# Reading an Interface Edit by Edit: an Antibody Fv against UPF0235 Protein PHYC_00825

The target is UPF0235 protein PHYC_00825, with this sequence: MRVKIEEEAKSRGSPPACRLSVKVVPGSRKSQIVGVLGDRLKIKVAAPPEDGRANRAMCELLAGALGISSRGVSVIAGLTHPEKTVRVEGLTGPQVRTRLGV

The starting binder is an antibody Fv, each chain numbered straight through from its first residue: VH: QVQLLQGGAGLLKPSETLSLTCAVYGGSFSGYAWSWIRQPPGKGLEWIGEIFSNGYTNYNPSLESRISISVDTSKNQVFLRVRFVTAADTAVYFCSGDDISGDSPRSFGIWGQGTMVTVSS VL: DIVMTQSPLSLPVTPGEPASISCRSSQSFLLGVPSNNLVWYLQKPGQAPHLLIYLASTRASGVPGRFSGSGSGTDFTLKISRVEVEDVGVYYCMQHFLGLFTFGQGTKLEIK

Predicted structure:
């Protein structure tokens, strides 16, 4: 089963964007992308869950793995839930797949 | 045609910092991710880490605490620093380029000539 | 962590004969996704590695047609239909997954 990556409908002149399905799991001293669980990218986050710190740490980790600015990575669903949708700006779905190896 | 030319120190004592350079010629710096890969004598290849043109890095977790990769985009140069070297860091060090423009697969299509680094015992 | 295992590690051949090198990825079932982003390199004596095959089966520019790659999932094969003397060197497979690049241990192809 492949990680769910959905391209956003294009607007004229807008850069590409897509939505990545993730699952945040506890118990890491270090934030890392650890695998795939169903159609979700499995991510361990070292930051505590409250006050959006885990979400920011996850977005920074993903931005690094994708080679883009963390400003282009944001949580758009599941802000307080371990199953989240992450919006990635500036890359197509195929580009996200190749940069993550999924 | 993108070409890579390597430079930097070849002989070190234990605990010193290894510093290597990789100069990129032929223009297309921003469309690539740049990697360092090493090969101990008679042994296989080990990926050290990568840097994107915007300065973001990914490192091999086994080496991460000692590694720093950086770029100077004004000079099209990539740098590797390895702190606190030991004899285990003796290897040929390669820089390599991966064209990540578009949706191309991740592969190292361009390689520097390699720099032999010896750490005395 | 992914381990890439090549077989054989040493491959003596007579020029004109075929050769075959296998590469197996130790991907965890918890990781869940077979990747066809399998790459082959050749390192000729005294040289840097150079790209032969990417996406498991696509030849890089300038690579002779006698080289072919196949496989999917965890099992991959590089074949040389008729070995030539210039094919000597060490062959490496490599896989990229989740931001990590992992090389096989290499297969030394020699003329016997």
């Amino acid at each position: 089963m492949r990680v769910k990556i959905e391209e956003e409908a294009k607007s004229r002149g807008s850069p590409p964007a897509c939505r990545l399905s993730v699952k945040v799991v506890p118990g890491s001293r270090k934030s890392q992308i650890v695998g795939v669980l169903g159609d979700r990218l499995k991510i361990k986050v070292a930051a505590p869950p409250e006050d959006g710190r885990a979400n920011r740490a996850m977005c920074e980790l993903l931005a690094g793995a994708l080679g883009i600015s963390s400003r282009g990575v944001s949580v758009i669903a599941g802000l307080t839930h371990p199953e989240k949708t992450v919006r990635v700006e500036g890359l197509t779905g195929p580009q996200v797949r190749t940069r993550l190896g999924v | 045609q993108v070409q890579l030319l390597q430079g930097g120190a070849g002989l070190l004592k234990p605990s010193e910092t290894l510093s290597l350079t990789c100069a990129v010629y032929g223009g297309s710096f921003s469309g690539y991710a740049w990697s360092w890969i090493r090969q101990p004598p008679g042994k296989g290849l080990e990926w050290i880490g990568e840097i994107f043109s915007n300065g973001y890095t990914n490192y091999n977790p086994s080496l991460e605490s000692r590694i720093s990769i950086s770029v100077d985009t004004s000079k099209n140069q990539v740098f590797l620093r390895v702190r606190f070297v030991t004899a285990a860091d003796t290897a040929v060090y390669f820089c390599s380029g991966d064209d990540i423009s578009g949706d191309s697969p991740r592969s190292f299509g361009i390689w520097g000539q390699g720099t032999m680094v010896t750490v005395s015992s | 962590d992914i381990v890439m295992t090549q077989s054989p590690l040493s491959l003596p051949v007579t020029p004109g004969e075929p050769a075959s090198i296998s590469c197996r990825s130790s991907q965890s079932f918890l990781l869940g996704v077979p990747s066809n982003n399998l790459v082959w390199y050749l390192q000729k004596p005294g040289q840097a590695p150079h790209l032969l095959i990417y996406l498991a089966s696509t030849r890089a520019s300038g690579v002779p047609g006698r080289f072919s790659g196949s496989g999917s999932g965890t099992d991959f094969t590089l074949k040389i239909s008729r070995v030539e003397v210039e094919d000597v060197g060490v062959y490496y497979c490599m896989q990229h997954f989740l931001g990590l690049f992992t090389f096989g241990q290499g297969t030394k192809l020699e003329i016997k």

Nothing here comes from the bench: the structures and every effect on binding are computed by a model, not measured.

## CDR-H2 and its neighbors

Heavy-chain Y56 sits in CDR-H2. It packs on the target's A63, G64, I68 and S69, and its side chain hydrogen-bonds to the backbone of S70. R106, in CDR-H3, only grazes the target's T98. Weaker or stronger: the binder with heavy-chain Y56F and R106T? Much weaker, by prediction, so the starting design remains the template. The model finds no dependable way to dock this mutant, so there are no new contacts to read. Phenylalanine lacks the hydroxyl that tyrosine uses for hydrogen bonding, which may contribute, but the two edits can't be separated here.

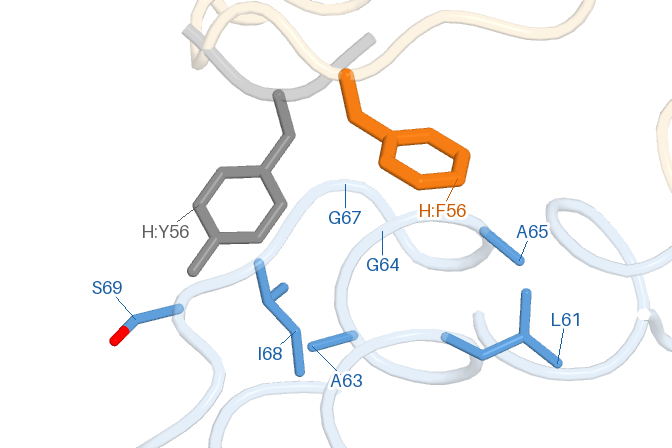
Heavy-chain Y56F, with the old side chain in gray, the new one in orange and target residues, including A63, G64, I68 and S69, in blue. These views use one predicted model apiece and draw its polar contacts as dashes; a bond that most other predictions lack is treated as absent in the text.

Heavy-chain D103, in CDR-H3, packs on the target's P94. Light-chain L98, in CDR-L3, packs on I33, V34 and G35 and pairs backbone to backbone with L100. What happens to binding in the mutant with heavy-chain D103G and light-chain L98F? It likely goes down, and the template stays as it was. G103 now only brushes P94, Q95 and T98. F98 keeps the backbone pairing and the packing on I33 and G35, trading V34 for L41 and V102. Glycine has no side chain to pack with, a plausible part of the loss, though the pair hides each edit's share.

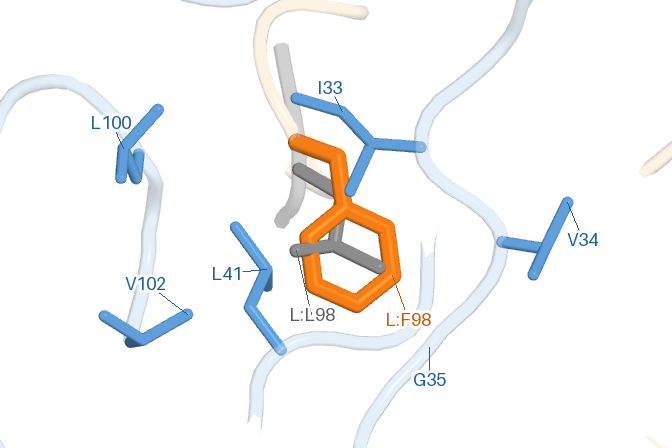
Light-chain L98F beside the target's I33, V34, G35, L41, L100 and V102.

Heavy-chain N54, in CDR-H2, uses its side chain to hydrogen-bond to the backbone of the target's G67. Light-chain L30, in CDR-L1, has only slight contact with V36. Is the double edit, heavy-chain N54F plus light-chain L30F, an upgrade over the template for binding? No, it's a predicted downgrade, and the template holds. F54 merely grazes G67, and light-chain F30 finds no lasting contact. Elsewhere, heavy-chain Y56 loses I68 and S69, and light-chain H96 loses R99. A likely reason is that phenylalanine can't replace asparagine's side-chain hydrogen bond, although L30F may also matter.

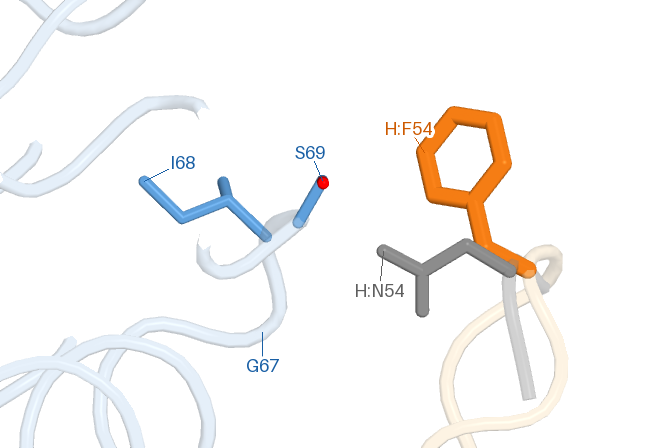
Heavy-chain N54F next to the target's G67, I68 and S69.

Back to heavy-chain Y56, still packed on A63, G64, I68 and S69 and hydrogen-bonded to the backbone of S70. This time it changes alone. Tell me if heavy-chain Y56N compromises binding. It doesn't; the model expects it to strengthen binding, and this mutant becomes the template. N56 gives up S70 but hydrogen-bonds through its side chain to the backbone of A63 and I68, while packing on G64 and G67. The probable reason is that a small, polar side chain suits this glycine-containing stretch, where backbone is there to be bonded.

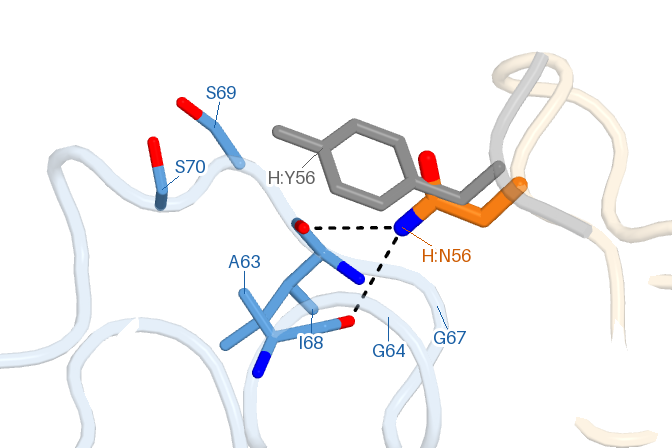
Heavy-chain Y56N among the target's A63, G64, G67, I68, S69 and S70.

## CDR-H3 and the light-chain loops

Heavy-chain I100, in CDR-H3, packs on the target's R99 and also hydrogen-bonds to it through its own backbone. Does heavy-chain I100L give this binder better affinity for the target than the template has? No, about equal affinity is predicted, and the template doesn't change. The binder shifts on the target: L100 keeps the backbone bond to R99 but packs on G67 instead. Heavy-chain F52 swaps L66 and G67 for G64 and A65, and the N54 side chain moves its hydrogen bond from the backbone of G67 to that of E60. Leucine and isoleucine are alike in size and greasiness, which may be why the change is absorbed.

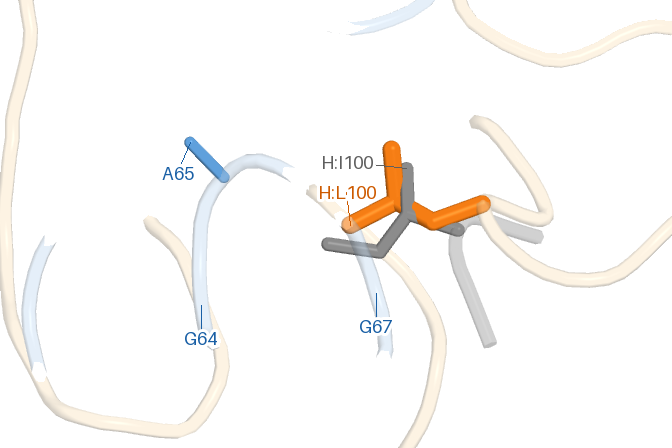
Heavy-chain I100L near the target's G64, A65 and G67, with the old binder laid onto the new pose.

Light-chain G99, in CDR-L3, pairs backbone to backbone with the target's L100. I'm deciding whether to order the light-chain G99D mutant. Does it bind the target better or worse than the template? Worse; binding is predicted to drop sharply, and the template is kept. No trustworthy docked arrangement emerges, so the new side chain's contacts are unknown. One possible reason is the negative charge, which would sit poorly beside a greasy residue such as L100.

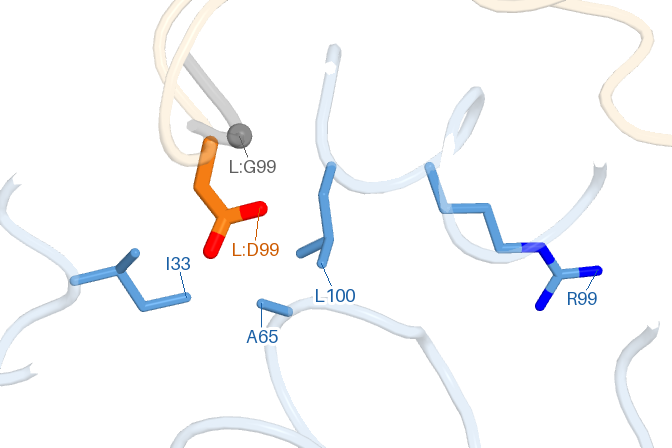
Light-chain G99D laid onto the earlier design's pose, with the target's I33, A65, R99 and L100.

Heavy-chain P105, in CDR-H3, makes only marginal contact with the target's T98. Weaker or stronger: the binder with heavy-chain P105Y? Weaker, the model predicts, and the template stands. Y105 touches T98 as lightly as proline did. Its neighbor R106 now packs on T98, but I100 no longer packs on R99 and S101 loses its backbone hydrogen bond to Q95. The much larger side chain probably disturbs its own loop, since the losses fall on neighboring residues.

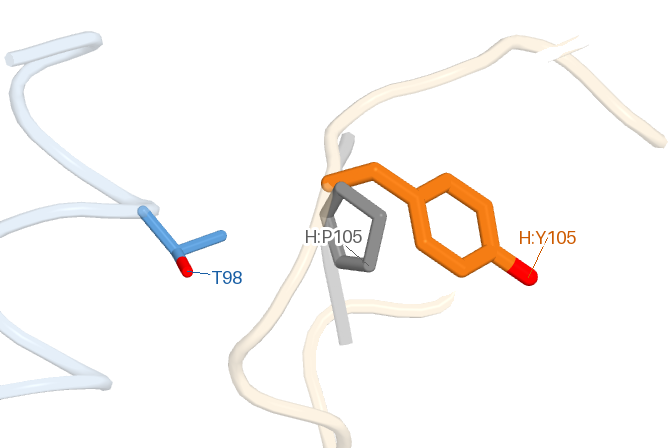
Heavy-chain P105Y beside the target's T98.

Heavy-chain S104, also in CDR-H3, skims the target's T98, and light-chain V33, in CDR-L1, skims M1 and V36. What happens to binding in the mutant with heavy-chain S104T and light-chain V33E? It likely stays put, so the template does too. T104 still skims T98. E33 packs on M1 and R2 and pairs backbone to backbone with M1, and heavy-chain R106 gains packing on T98. Against that, light-chain H96 loses G101, L98 loses V34, and G99 loses its backbone pairing with L100. Glutamate's charge is opposite to that of R2, which may help offset those losses.

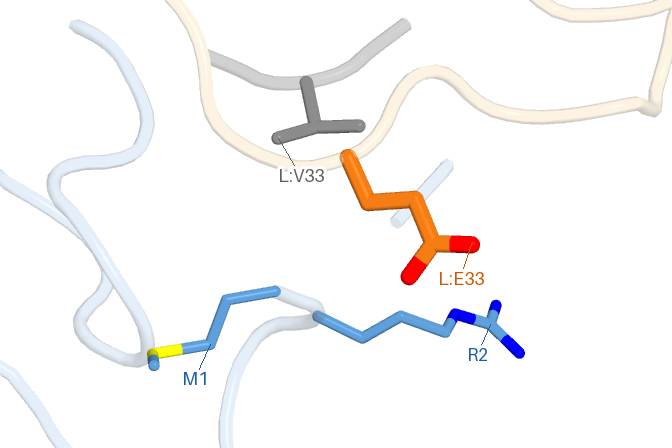
Light-chain V33E with the target's M1 and R2.

Heavy-chain R106 has little to show in the template: a faint touch on the target's T98. Is heavy-chain R106F, made alone, an upgrade over the template for binding? No, it's a large predicted downgrade, and the template is unchanged. Once more the model can't place the binder with any confidence. The edit replaces a positive charge with a greasy ring, but the old residue's slim contacts don't explain so big a fall.

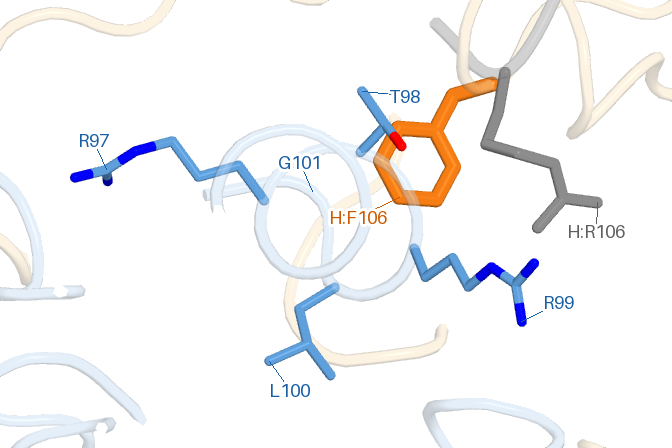
Heavy-chain R106F laid onto the earlier design's pose, with the target's R97, T98, R99, L100 and G101.

## Where CDR-H2 meets CDR-L3

Heavy-chain F52, in CDR-H2, packs on the target's L66 and G67. Light-chain G99 pairs backbone to backbone with L100. Tell me if combining heavy-chain F52Y with light-chain G99F compromises binding. It doesn't; the prediction is stronger binding, and this mutant is the new template. Y52 keeps L66 and G67, adds packing on A65 and hydrogen-bonds through its side chain to that residue's backbone. F99 gives up the backbone pairing but packs on A65, R99 and L100. Light-chain V33 gains R2, while H96 loses R99 and L98 loses V34. Tyrosine's added hydroxyl and phenylalanine's added greasy surface both offer plausible reasons; the pair doesn't say which counts more.

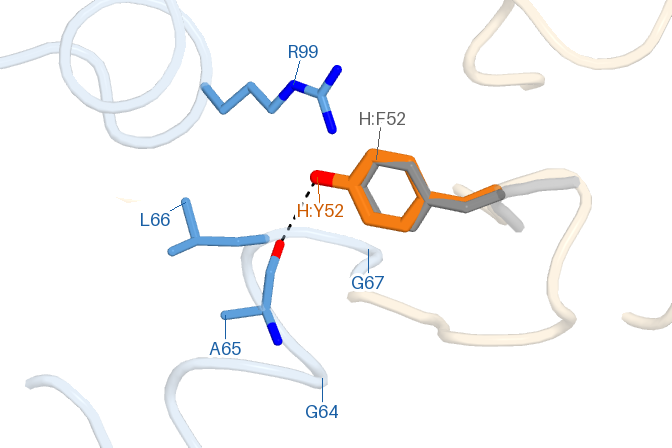
Heavy-chain F52Y against the target's G64, A65, L66, G67 and R99.

Light-chain H96, in CDR-L3, packs on the target's L100 and G101. Does light-chain H96Q give this binder better affinity for the target than the template has? No, much poorer affinity is predicted, and the template remains. Q96 still packs on G101 and even gains a side-chain hydrogen bond to the backbone of T98, but it loses L100. Nearby, L98 gains a backbone pairing with G101 and loses G35, and F99 loses A65 and R99. Glutamine lacks histidine's aromatic ring, a likely reason that the packing suffers.

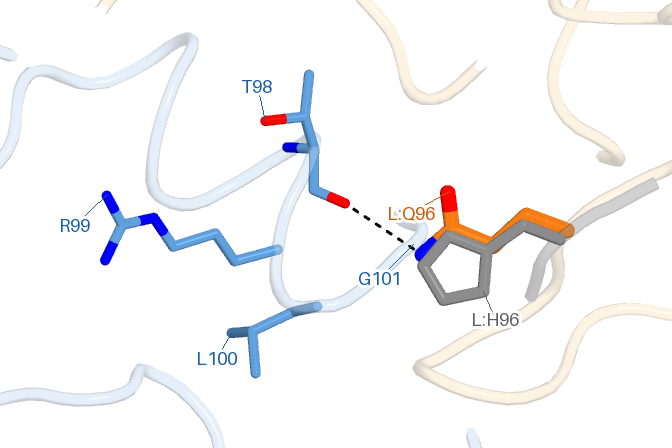
Light-chain H96Q near the target's T98, R99, L100 and G101.

Heavy-chain Y52 now packs on the target's A65, L66 and G67 and hydrogen-bonds to the backbone of A65. R106 lightly touches T98 and R99. I'm deciding whether to order the mutant with heavy-chain Y52F and R106K. Does it bind the target better or worse than the template? Worse; binding is expected to drop, and the template carries on. F52 retains L66 and G67 but loses both contacts with A65. K106 touches what arginine touched, just as lightly. On the light chain, L98 gains a backbone pairing with G101, while F99 loses R99 and L100. Losing tyrosine's hydroxyl probably hurts, but R106K may share the blame.

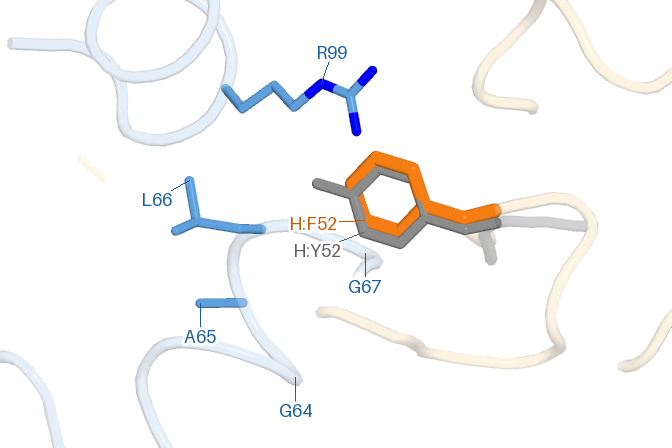
Heavy-chain Y52F beside the target's G64, A65, L66, G67 and R99.

Heavy-chain I100 packs on the target's R99 and holds it with a backbone hydrogen bond. Weaker or stronger: the binder with heavy-chain I100F? Much weaker, according to the model, so the template is retained. The binder shifts, and F100 lands on A65, L66 and G67. Y52 loses its hydrogen bond to A65 and its packing on L66 and G67. R106 gains packing on R99, and light-chain H96 gains side-chain hydrogen bonds to the backbone of T98 and G101. The bulkier ring probably crowds Y52 off a surface they can't share.

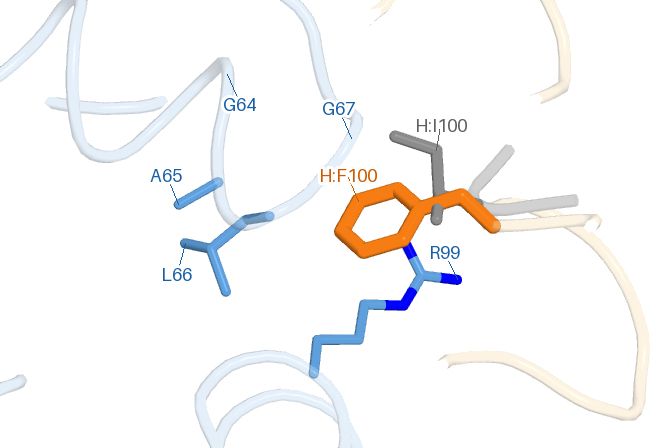
Heavy-chain I100F with the target's G64, A65, L66, G67 and R99, the old binder laid onto the new pose.

## CDR-H3, CDR-H2 and the CDR-L1 edge

Heavy-chain D103 packs on the target's P94, and light-chain L31, in CDR-L1, grazes M1 and R2. What happens to binding in the mutant with heavy-chain D103Q and light-chain L31D? It likely goes up, and this mutant becomes the template. Q103 still packs on P94, and its backbone now hydrogen-bonds to T98. D31 only grazes V36. Light-chain P34 gains packing on V102, while V33 loses R2. Glutamine's longer, uncharged side chain may suit P94 better, but L31D could equally account for some of the gain.

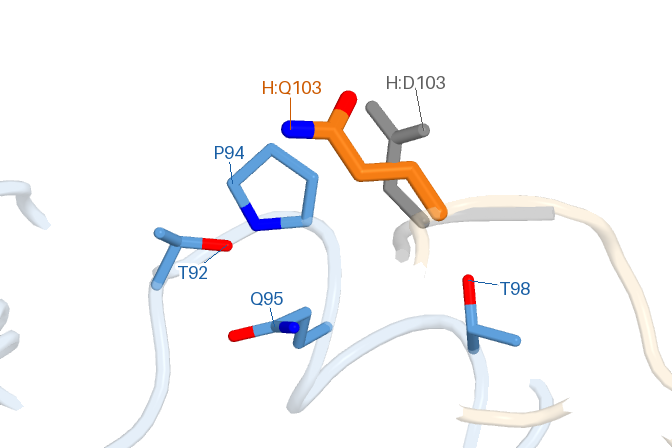
Heavy-chain D103Q near the target's T92, P94, Q95 and T98.

Heavy-chain N58, in CDR-H2, packs on the target's A65 and hydrogen-bonds through its side chain to that residue's backbone. Light-chain N37, in CDR-L1, barely reaches G101. Is heavy-chain N58V with light-chain N37Y an upgrade over the template for binding? No, it's a predicted downgrade, and the template stays put. V58 only skims G64 and A65. Y37 does pack on G101 and V102, H96 packs on R99 and hydrogen-bonds to its backbone, and F99 reaches I33. But heavy-chain N56 loses G64, R106 loses T98, and light-chain P34 loses V102. Valine's side chain can't hydrogen-bond, which probably costs more than the new packing returns.

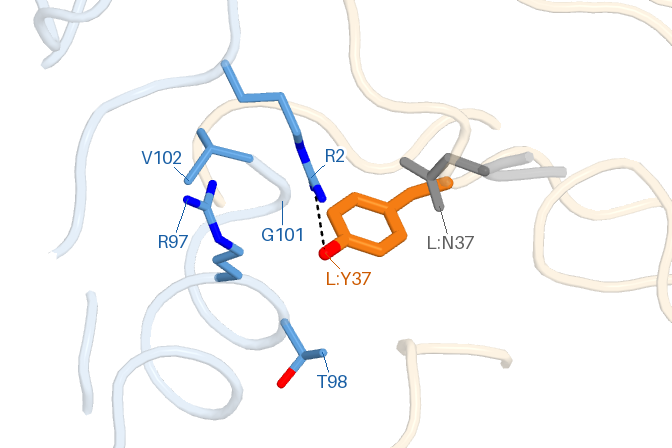
Light-chain N37Y with the target's R2, R97, T98, G101 and V102.

Heavy-chain S104 makes slight contact with the target's T98, and light-chain P34 packs on V102. Tell me if heavy-chain S104L together with light-chain P34H compromises binding. Yes, binding is predicted to be compromised, and the template is kept. L104 gains nothing beyond that slight contact, and H34 has no lasting one. Light-chain F99 picks up I33, but L98 stops packing on L100. Histidine is more polar than proline, a possible reason that it leaves greasy V102, though S104L can't be ruled out as a cause.

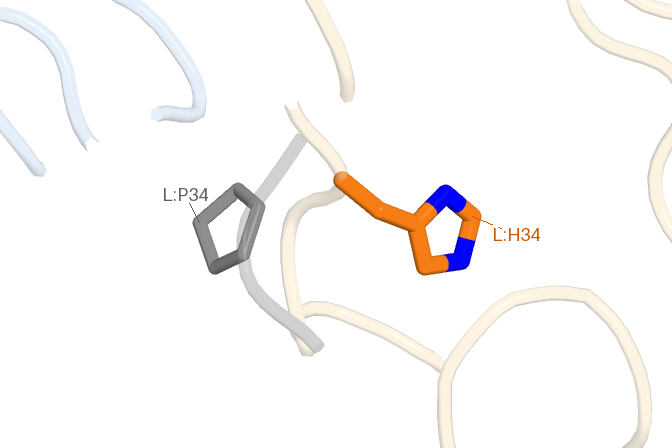
Light-chain P34H, with the old binder laid onto the new pose and no target residue close enough to be drawn.

## The assembled interface

The best design is the mutant carrying heavy-chain F52Y, Y56N and D103Q with light-chain L31D and G99F. It is predicted to bind far better than the starting design, and its sequence is: VH: QVQLLQGGAGLLKPSETLSLTCAVYGGSFSGYAWSWIRQPPGKGLEWIGEIYSNGNTNYNPSLESRISISVDTSKNQVFLRVRFVTAADTAVYFCSGDDISGQSPRSFGIWGQGTMVTVSS VL: DIVMTQSPLSLPVTPGEPASISCRSSQSFLDGVPSNNLVWYLQKPGQAPHLLIYLASTRASGVPGRFSGSGSGTDFTLKISRVEVEDVGVYYCMQHFLFLFTFGQGTKLEIK

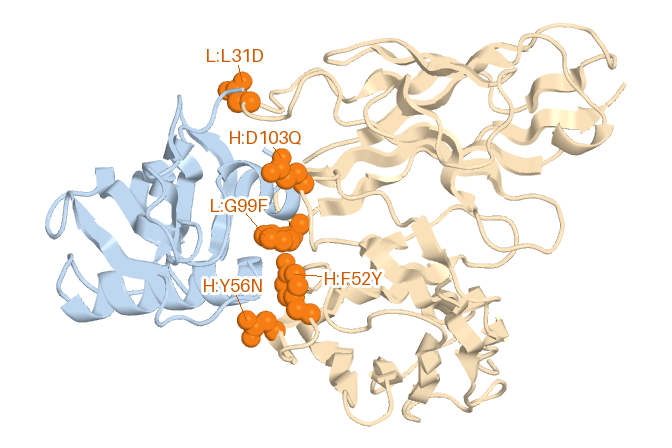
The whole final complex, target in pale blue and binder in pale orange, with the side chains that differ from the start as orange spheres.

## What this target wants from a binder

The predictions favor a polar CDR-H2 over the target's A63 to I68 stretch. Asparagine at heavy-chain 56 is the clearest case, since it wins alone. Asparagines at 54 and 58 also look worth keeping, and tyrosine looks better than phenylalanine at 52, but those edits were all tried in pairs.

In CDR-H3, position 100 wants a mid-sized greasy side chain: leucine matches isoleucine, while phenylalanine costs a lot. Glutamine at 103 and proline at 105 are favored, the former with shared credit. Keep R106: losing it to phenylalanine is costly, and its replacements in pairs fare no better, for reasons the contacts don't show.

In CDR-L3, the greasy L98 and the ring of H96 serve the target's I33, G35, L100 and G101. Position 99 appears to welcome phenylalanine but not aspartate. In CDR-L1, P34 is the safer choice beside V102.

Above all, avoid trading a side-chain hydrogen bond for grease in CDR-H2, putting a negative charge at light-chain 99, or adding bulk at heavy-chain 100 or 105.